# Side-chain replacements in a minibinder against a 2Fe-2S ferredoxin-type protein

The target was a 2Fe-2S ferredoxin-type domain-containing protein, or possibly one domain of it.

Target sequence: MTEDVRVYVEEAPGQRTEVSGPTDMGLSLMELLKASGYDIQATCGGMALCGTCHIEVLAGPALDEPSDDELAMLESLPVMSQGSRLSCQIRLTERLDGLVLRLMPQNT

Starting 68-residue minibinder: SAYREAIRMAEKTARYMVRAGLVSRRRARRIMREVRRRARRRPEMAYMLFRELAREYIRLLNEKKRAQ

Folding the sequences together gives this model.
Amino acid sequence: MTEDVRVYVEEAPGQRTEVSGPTDMGLSLMELLKASGYDIQATCGGMALCGTCHIEVLAGPALDEPSDDELAMLESLPVMSQGSRLSCQIRLTERLDGLVLRLMPQNT
Amino acid sequence: SAYREAIRMAEKTARYMVRAGLVSRRRARRIMREVRRRARRRPEMAYMLFRELAREYIRLLNEKKRAQ
Repeated sequence: MTEDVRVYVEEAPGQRTEVSGPTDMGLSLMELLKASGYDIQATCGGMALCGTCHIEVLAGPALDEPSDDELAMLESLPVMSQGSRLSCQIRLTERLDGLVLRLMPQNT
Repeated sequence: SAYREAIRMAEKTARYMVRAGLVSRRRARRIMREVRRRARRRPEMAYMLFRELAREYIRLLNEKKRAQ
């Protein structure tokens, strides 16, 4: 029985690292990434009040649409793309299996 | 209650660590004995204790997969 989800962090073009985590503990994608050693400050603790958990989705399953609060925060960031999301707003569920992402700058 | 839920989630995390071969059953029992002891002393910290254990599970899980 698969209790893990696997996501892939693209650290450089063509260089993807698999990261696995549980889907039934109420964790967010941000928490998975931070526990796996990625530099995510998460200064607002996942409240979508800052942008320190900003990622870009490159490929993978369709995700739920961001809430109005998430969109407002994303639109305030200096760099935003069609794939921009706040990883704190993405629940770590089995539907994420195969997601490919990269981390976005978070120094402002 | 939030306290009971946090302890239940920590217990689940410890079970996952054993099933994944990350810790022995004996070690999991020691971990949970300590978690329950700390949570009884500071109940407001129960959720944080679960989160700490979940982070350790994720770290160990991915270390094991990379070593294969």

The target's site comprised strand residues Asp4 and Thr17 to Pro22, loop residues including Asp24, Met25 and Leu27, and a helical patch of Glu31, Leu32, Ala35 and Ser36. The binder's first helix lay against target Asp24 and Met25, while its third spanned the loop, helix and strand.

All structures and binding outcomes described here were computed rather than measured. Each candidate was built from, and compared with, the best design so far, called the working design.

## Candidate 1: p.Lys12Glu + p.Thr13Ala

With p.Lys12Glu + p.Thr13Ala, predicted binding suffered greatly. In the binder's first helix, Lys12 had formed a salt bridge with target Asp24 and hydrogen-bonded to its backbone, and both replaced residues had touched target Met25. The variant could not be placed reliably. Glutamate plausibly repelled the aspartate, although the replacements were not tested separately.

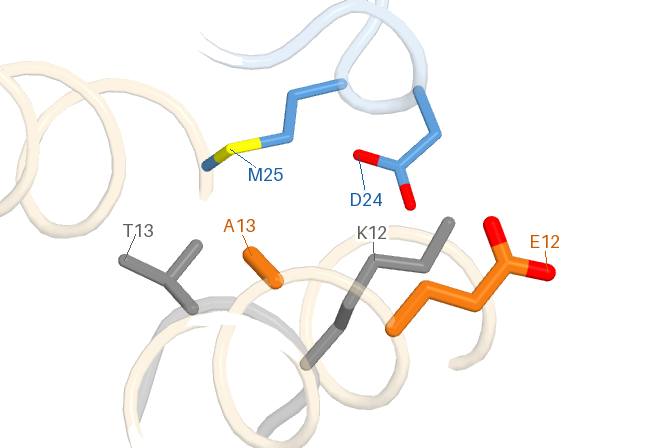
The p.Lys12Glu + p.Thr13Ala replacements beside target Asp24 and Met25, with old side chains gray, new ones orange and target residues blue. In every panel, a dashed line is a polar contact in that particular model; the description keeps to bonds found in a majority of the models.

## Candidate 2: p.Thr13Ala + p.Arg41Glu

If p.Thr13Ala + p.Arg41Glu went ahead, the prediction ran, the working design would be outperformed. Binder Ala13 still touched target Met25, while position 41, in the second helix, had no stable contact before or after. Binder Tyr16 gained packing against target Pro22 and binder Lys65 a salt bridge to target Glu18, although binder Tyr57 left target Met25.

A smaller residue may have let the helices settle differently, but either replacement could have been responsible. Both were carried forward, making p.Lys12Glu the likelier cause of the previous loss.

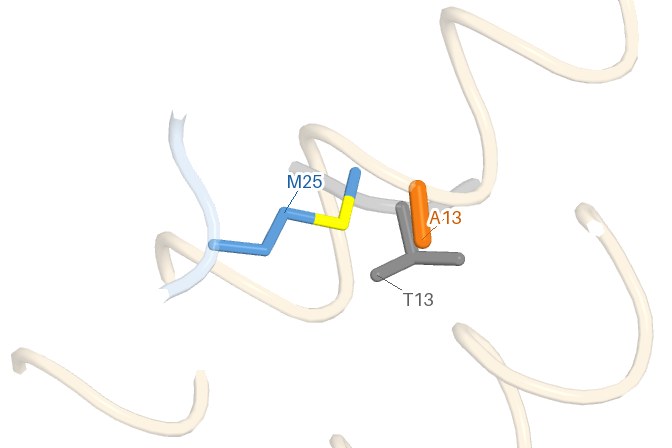
The p.Thr13Ala replacement beside target Met25.

## Candidate 3: p.Tyr16His + p.Arg51Ala

In the p.Tyr16His + p.Arg51Ala variant, predicted recognition of the target was poorer. Histidine preserved the first helix's hydrogen bond to target Asp24 but lacked tyrosine's reach to Glu3 and Pro22. In the third helix, alanine gave up arginine's salt bridge to target Glu31 and packing against Leu27. Binder Lys12 also lost its salt bridge. New contacts, including a hydrogen bond from binder Tyr47 to target Glu31, apparently did not compensate.

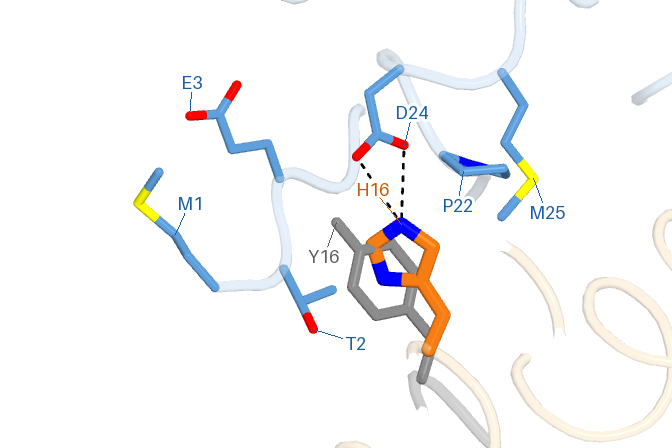
The p.Tyr16His replacement near target Glu3, Pro22, Asp24 and Met25.

## Candidate 4: p.Ala54Lys

As for p.Ala54Lys, modelled binding deteriorated sharply. Ala54, in the binder's third helix, had only grazed target Met25 and Leu27. No dependable complex emerged with lysine, suggesting that a long, charged side chain fitted poorly beside these hydrophobic residues.

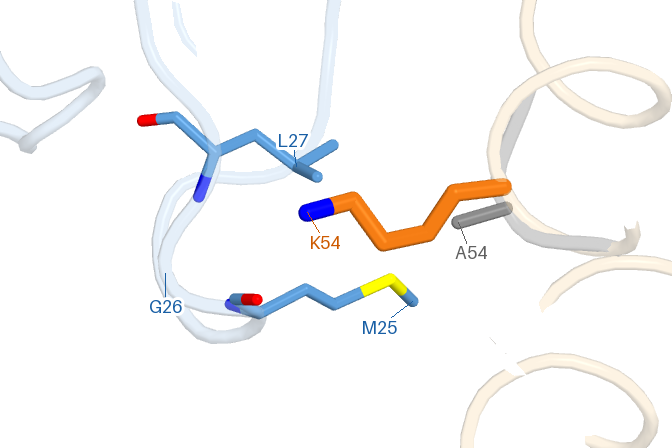
The p.Ala54Lys variant laid onto the earlier pose, near target Met25, Gly26 and Leu27.

## Candidate 5: p.Tyr57Pro

Were p.Tyr57Pro made, the working design was expected to remain by far the better binder. Binder Tyr57 had hydrogen-bonded to target Asp4 and rested against Pro22. Proline offers neither hydroxyl nor aromatic ring and may also have distorted the third helix. The binder's placement became uncertain.

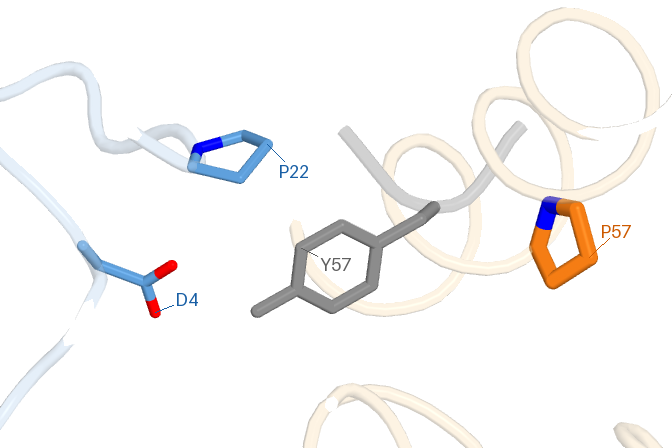
The p.Tyr57Pro replacement beside target Asp4 and Pro22.

## Candidate 6: p.Lys12Tyr + p.Ile58Tyr

In the p.Lys12Tyr + p.Ile58Tyr variant, computed recognition was far poorer, with no trustworthy binding arrangement. Tyrosine could not reproduce the salt bridge from binder Lys12 to target Asp24. Binder Ile58 had nestled among target Pro22, Leu32 and Ala35, a hydrophobic patch perhaps too tight for an aromatic ring. Either change might have sufficed.

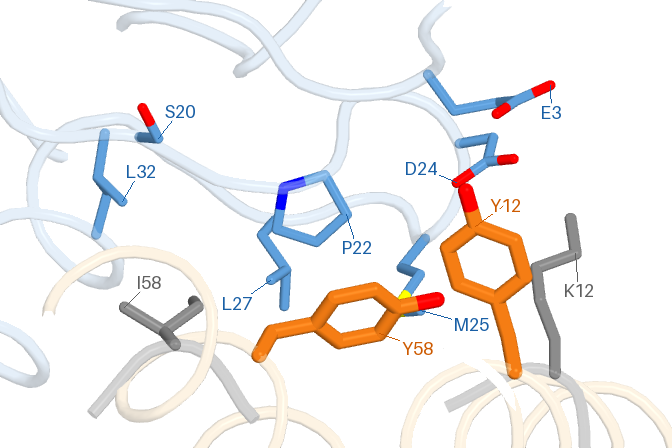
The p.Lys12Tyr + p.Ile58Tyr variant laid onto the earlier pose, near target Pro22, Asp24, Met25 and Leu32.

## Candidate 7: p.Asn62Tyr

With p.Asn62Tyr, predicted binding suffered severely. Binder Asn62 had lain against target Val19 and Ser20, hydrogen-bonding to the latter's backbone. A compact amide suits an exposed strand edge, and tyrosine was probably too bulky, although its position could not be established.

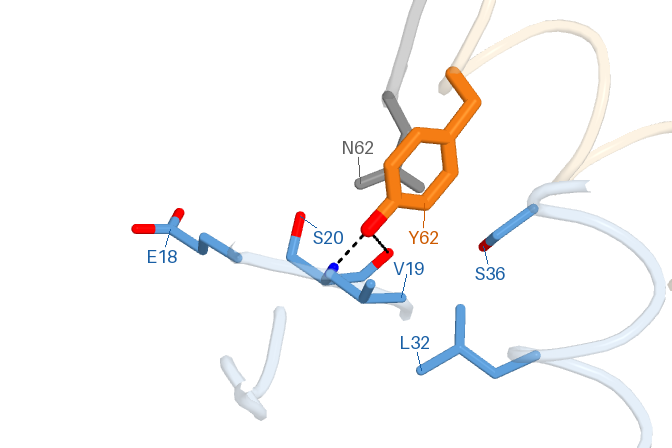
The p.Asn62Tyr replacement near target Val19, Ser20 and Ser36.

## Candidate 8: p.Ala13Phe + p.Tyr57Gln

If p.Ala13Phe + p.Tyr57Gln went ahead, the working design was predicted to stay far superior. The variant found no convincing fit. Phenylalanine may have crowded target Met25 where alanine had sat comfortably, while glutamine removed the tyrosine that had linked target Asp4 and Pro22.

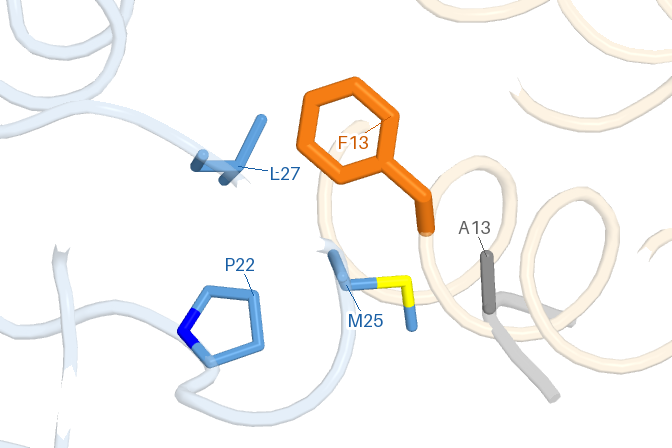
The p.Ala13Phe replacement near target Pro22, Met25 and Leu27.

## Candidate 9: p.Tyr57Lys

In the p.Tyr57Lys variant, modelled recognition was much poorer, and the complex was ill defined. Lysine suits helices and could in principle pair with target Asp4. Its failure suggested that positive charge was no substitute for tyrosine's ring against target Pro22 and its well-placed hydroxyl.

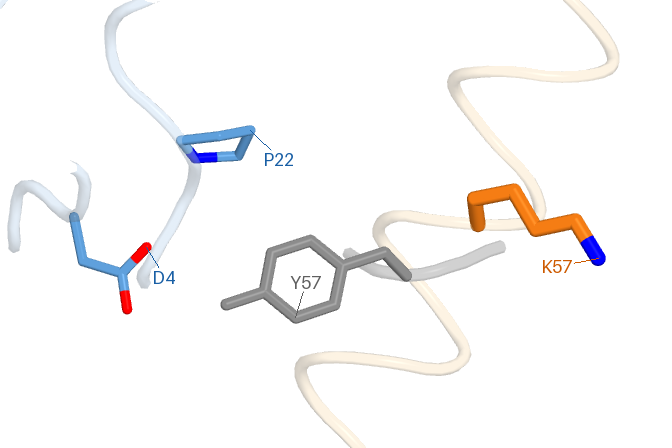
The p.Tyr57Lys replacement beside target Asp4 and Pro22.

## Candidate 10: p.Arg66Ile

In the case of p.Arg66Ile, predicted binding suffered. Binder Arg66, near the third helix's end, had lacked a lasting contact, whereas isoleucine packed against target Ser36 and Tyr38. Meanwhile, binder Lys65 lost its packing against target Ser20. That trade may have been unfavorable, though the contacts did not clearly explain the decline.

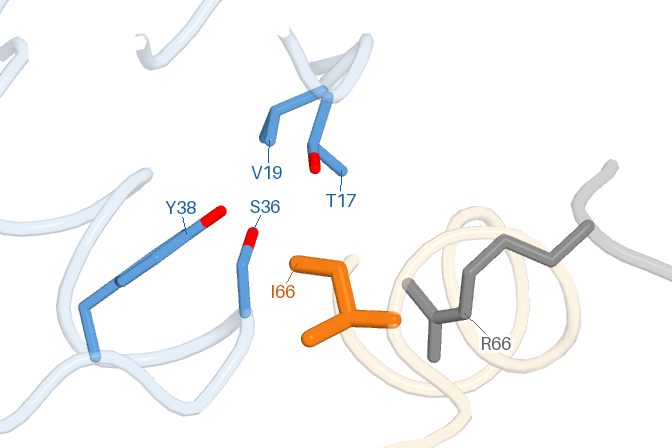
The p.Arg66Ile replacement near target Ser36 and Tyr38, with the old binder laid onto the new pose.

## Candidate 11: p.Tyr57Phe + p.Arg59Met

Were p.Tyr57Phe + p.Arg59Met adopted, the variant was expected to fall far behind the working design. Its binding geometry was unresolved. Phenylalanine kept the ring but lacked the hydroxyl that had bonded to target Asp4, while binder Arg59 had merely brushed target Ala35. The missing hydroxyl was a plausible cause, but methionine's role could not be excluded.

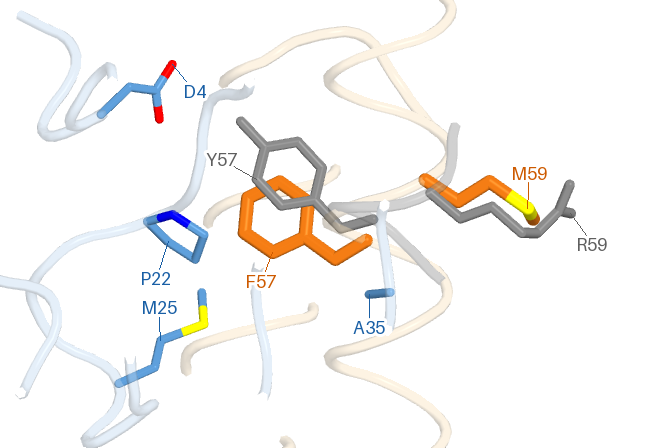
The p.Tyr57Phe + p.Arg59Met replacements near target Asp4, Pro22 and Ala35.

## Candidate 12: p.Ala13Val + p.Tyr57Arg

In the p.Ala13Val + p.Tyr57Arg variant, predicted recognition was far weaker, with no reliable placement. Valine, facing target Met25, resembles the original threonine in size, so bulk alone seemed an unlikely explanation. Losing tyrosine's contacts with target Asp4 and Pro22 better matched earlier results, though neither replacement was isolated.

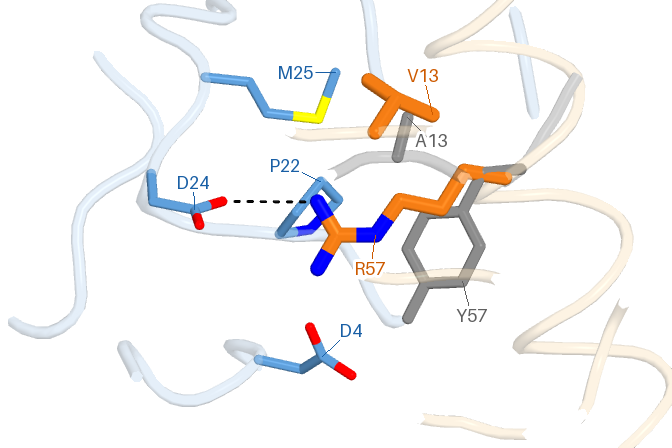
The p.Ala13Val + p.Tyr57Arg replacements near target Asp4, Pro22 and Met25.

## Candidate 13: p.Arg30Glu + p.Met45Leu

With p.Arg30Glu + p.Met45Leu, computed binding improved. Binder positions 30 and 45, in the second and third helices, made no persistent target contact before or after, so the interface offered no explanation. Reducing the binder's positive charge or steadying its fold might have helped. Both replacements joined the working design.

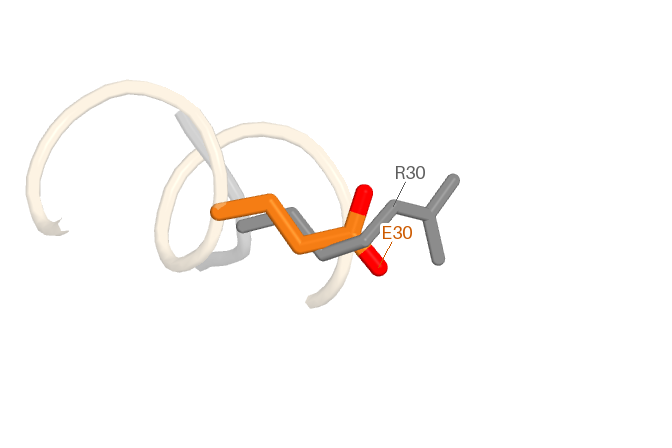
The p.Arg30Glu replacement, with no target residue close enough to draw.

## Candidate 14: p.Ala13Gln + p.Phe50Leu

If p.Ala13Gln + p.Phe50Leu went ahead, the working design was predicted to remain much the stronger binder. Binder Ala13 and Phe50 had met target Met25 from the first and third helices. A longer, polar residue on one side and a smaller one on the other may have spoiled that hydrophobic cradle, and no credible complex emerged.

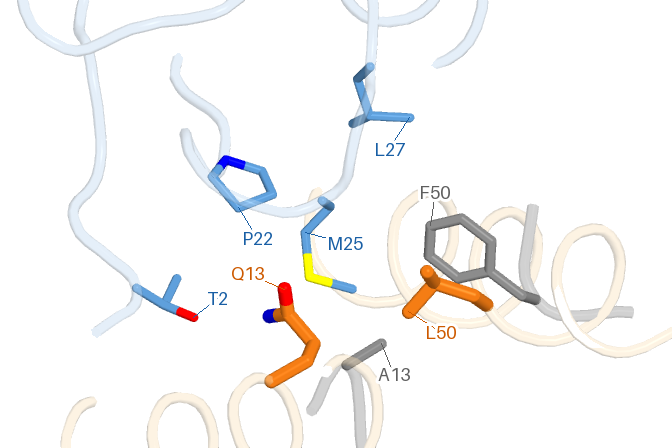
The p.Ala13Gln + p.Phe50Leu replacements near target Pro22, Met25 and Leu27.

## Candidate 15: p.Arg59Glu + p.Asn62Arg

In the p.Arg59Glu + p.Asn62Arg variant, modelled recognition was far poorer, and the binder's orientation was uncertain. Arginine, like tyrosine earlier, was probably too large to reproduce the bond from binder Asn62 to the target's Ser20 backbone. The charge reversal at binder position 59, at the fringe by target Ala35, may also have contributed.

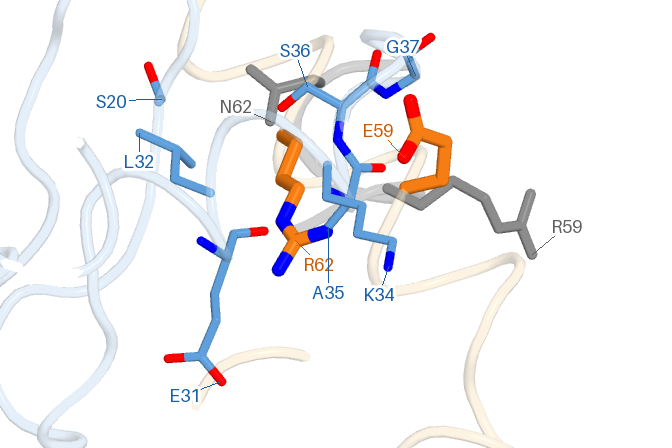
The p.Arg59Glu + p.Asn62Arg variant laid onto the earlier pose, near target Ser20, Ala35 and Ser36.

## Candidate 16: p.Leu61Ile + p.Arg66Gly

As for p.Leu61Ile + p.Arg66Gly, predicted binding fell steeply. Isoleucine retained leucine's packing against target Ser20, but binder Lys65 lost its own, and glycine gave up arginine's faint touch on target Ser36. These modest changes hardly explained so large a drop. Both new residues favor helices less than their predecessors and may have loosened the third helix.

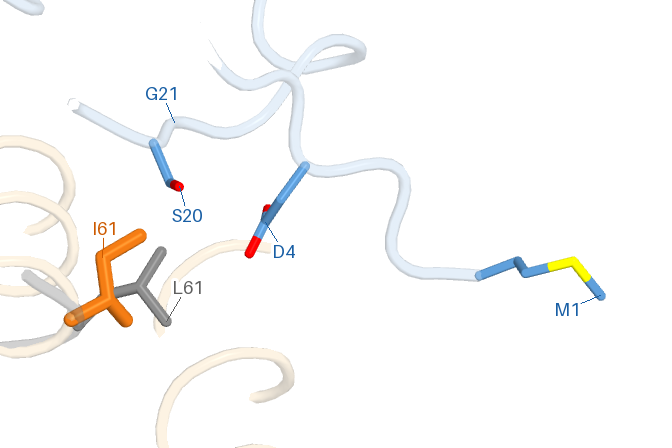
The p.Leu61Ile replacement near target Asp4, Ser20 and Gly21.

## Candidate 17: p.Arg55Tyr

Were p.Arg55Tyr made, the working design was expected to be outperformed as a binder. Arg55, in the binder's third helix, had rested against target Ala35. Tyrosine kept that contact, packed against target Glu31 and hydrogen-bonded to it. Binder Ile58 and Asn62 also gained contact with target Ser36, and binder Arg66 bonded to its backbone. A rigid ring with a polar tip probably seated the two helices better. The replacement was kept.

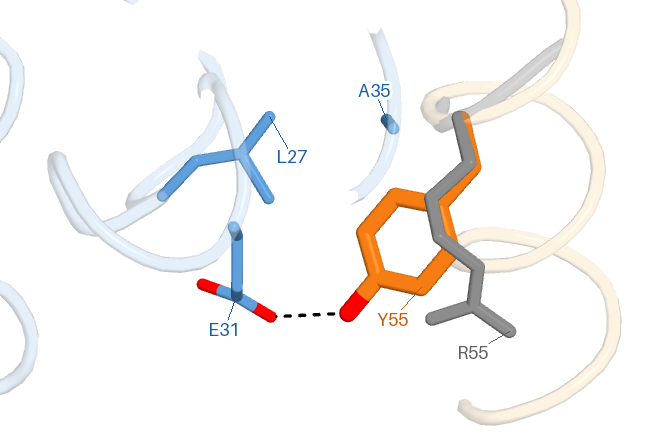
The p.Arg55Tyr replacement near target Leu27, Glu31 and Ala35.

## The resulting design and the target's preferences

The best design carried p.Thr13Ala + p.Arg30Glu + p.Arg41Glu + p.Met45Leu + p.Arg55Tyr. It was predicted to bind far better than the starting design, with a confidently modelled interface.

Final sequence: SAYREAIRMAEKAARYMVRAGLVSRRRAREIMREVRRRARERPELAYMLFRELAYEYIRLLNEKKRAQ

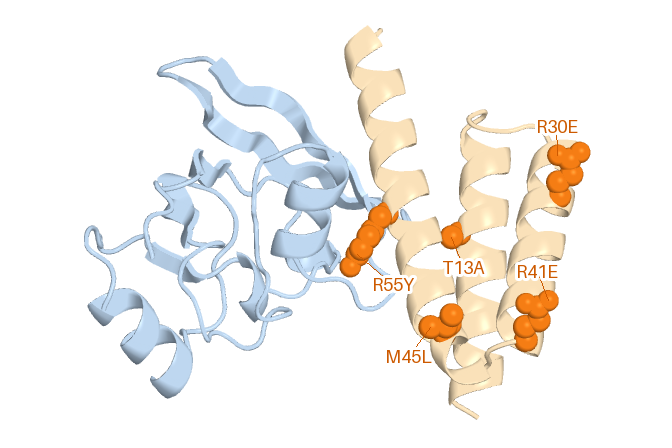
The whole final complex, with the target pale blue, the binder pale orange and side chains that differ from the start as orange spheres.

The predictions favored a hydrophobic cradle for target Met25, built from binder Met9, Tyr16, Phe50 and a small residue at 13, with a compact Ala54 nearby. Around it, binder Lys12, Arg19 and Arg51 supplied positive partners for target Asp24, Glu3 and Glu31, respectively.

Along the binder's third helix, they favored tyrosine at 55 for target Glu31 and Ala35, tyrosine at 57 for target Asp4 and Pro22, and asparagine at 62 for the target's strand backbone. Single replacements supported those choices, whereas the evidence for aliphatic Ile58 and Leu61 in the binder came only from pairs.

The predictions argued against lysine at binder position 54, replacing Tyr57, large residues at 62 and isoleucine at 66. More tentatively, they disfavored losing the positive charge at 12 or putting proline or glycine into the third helix.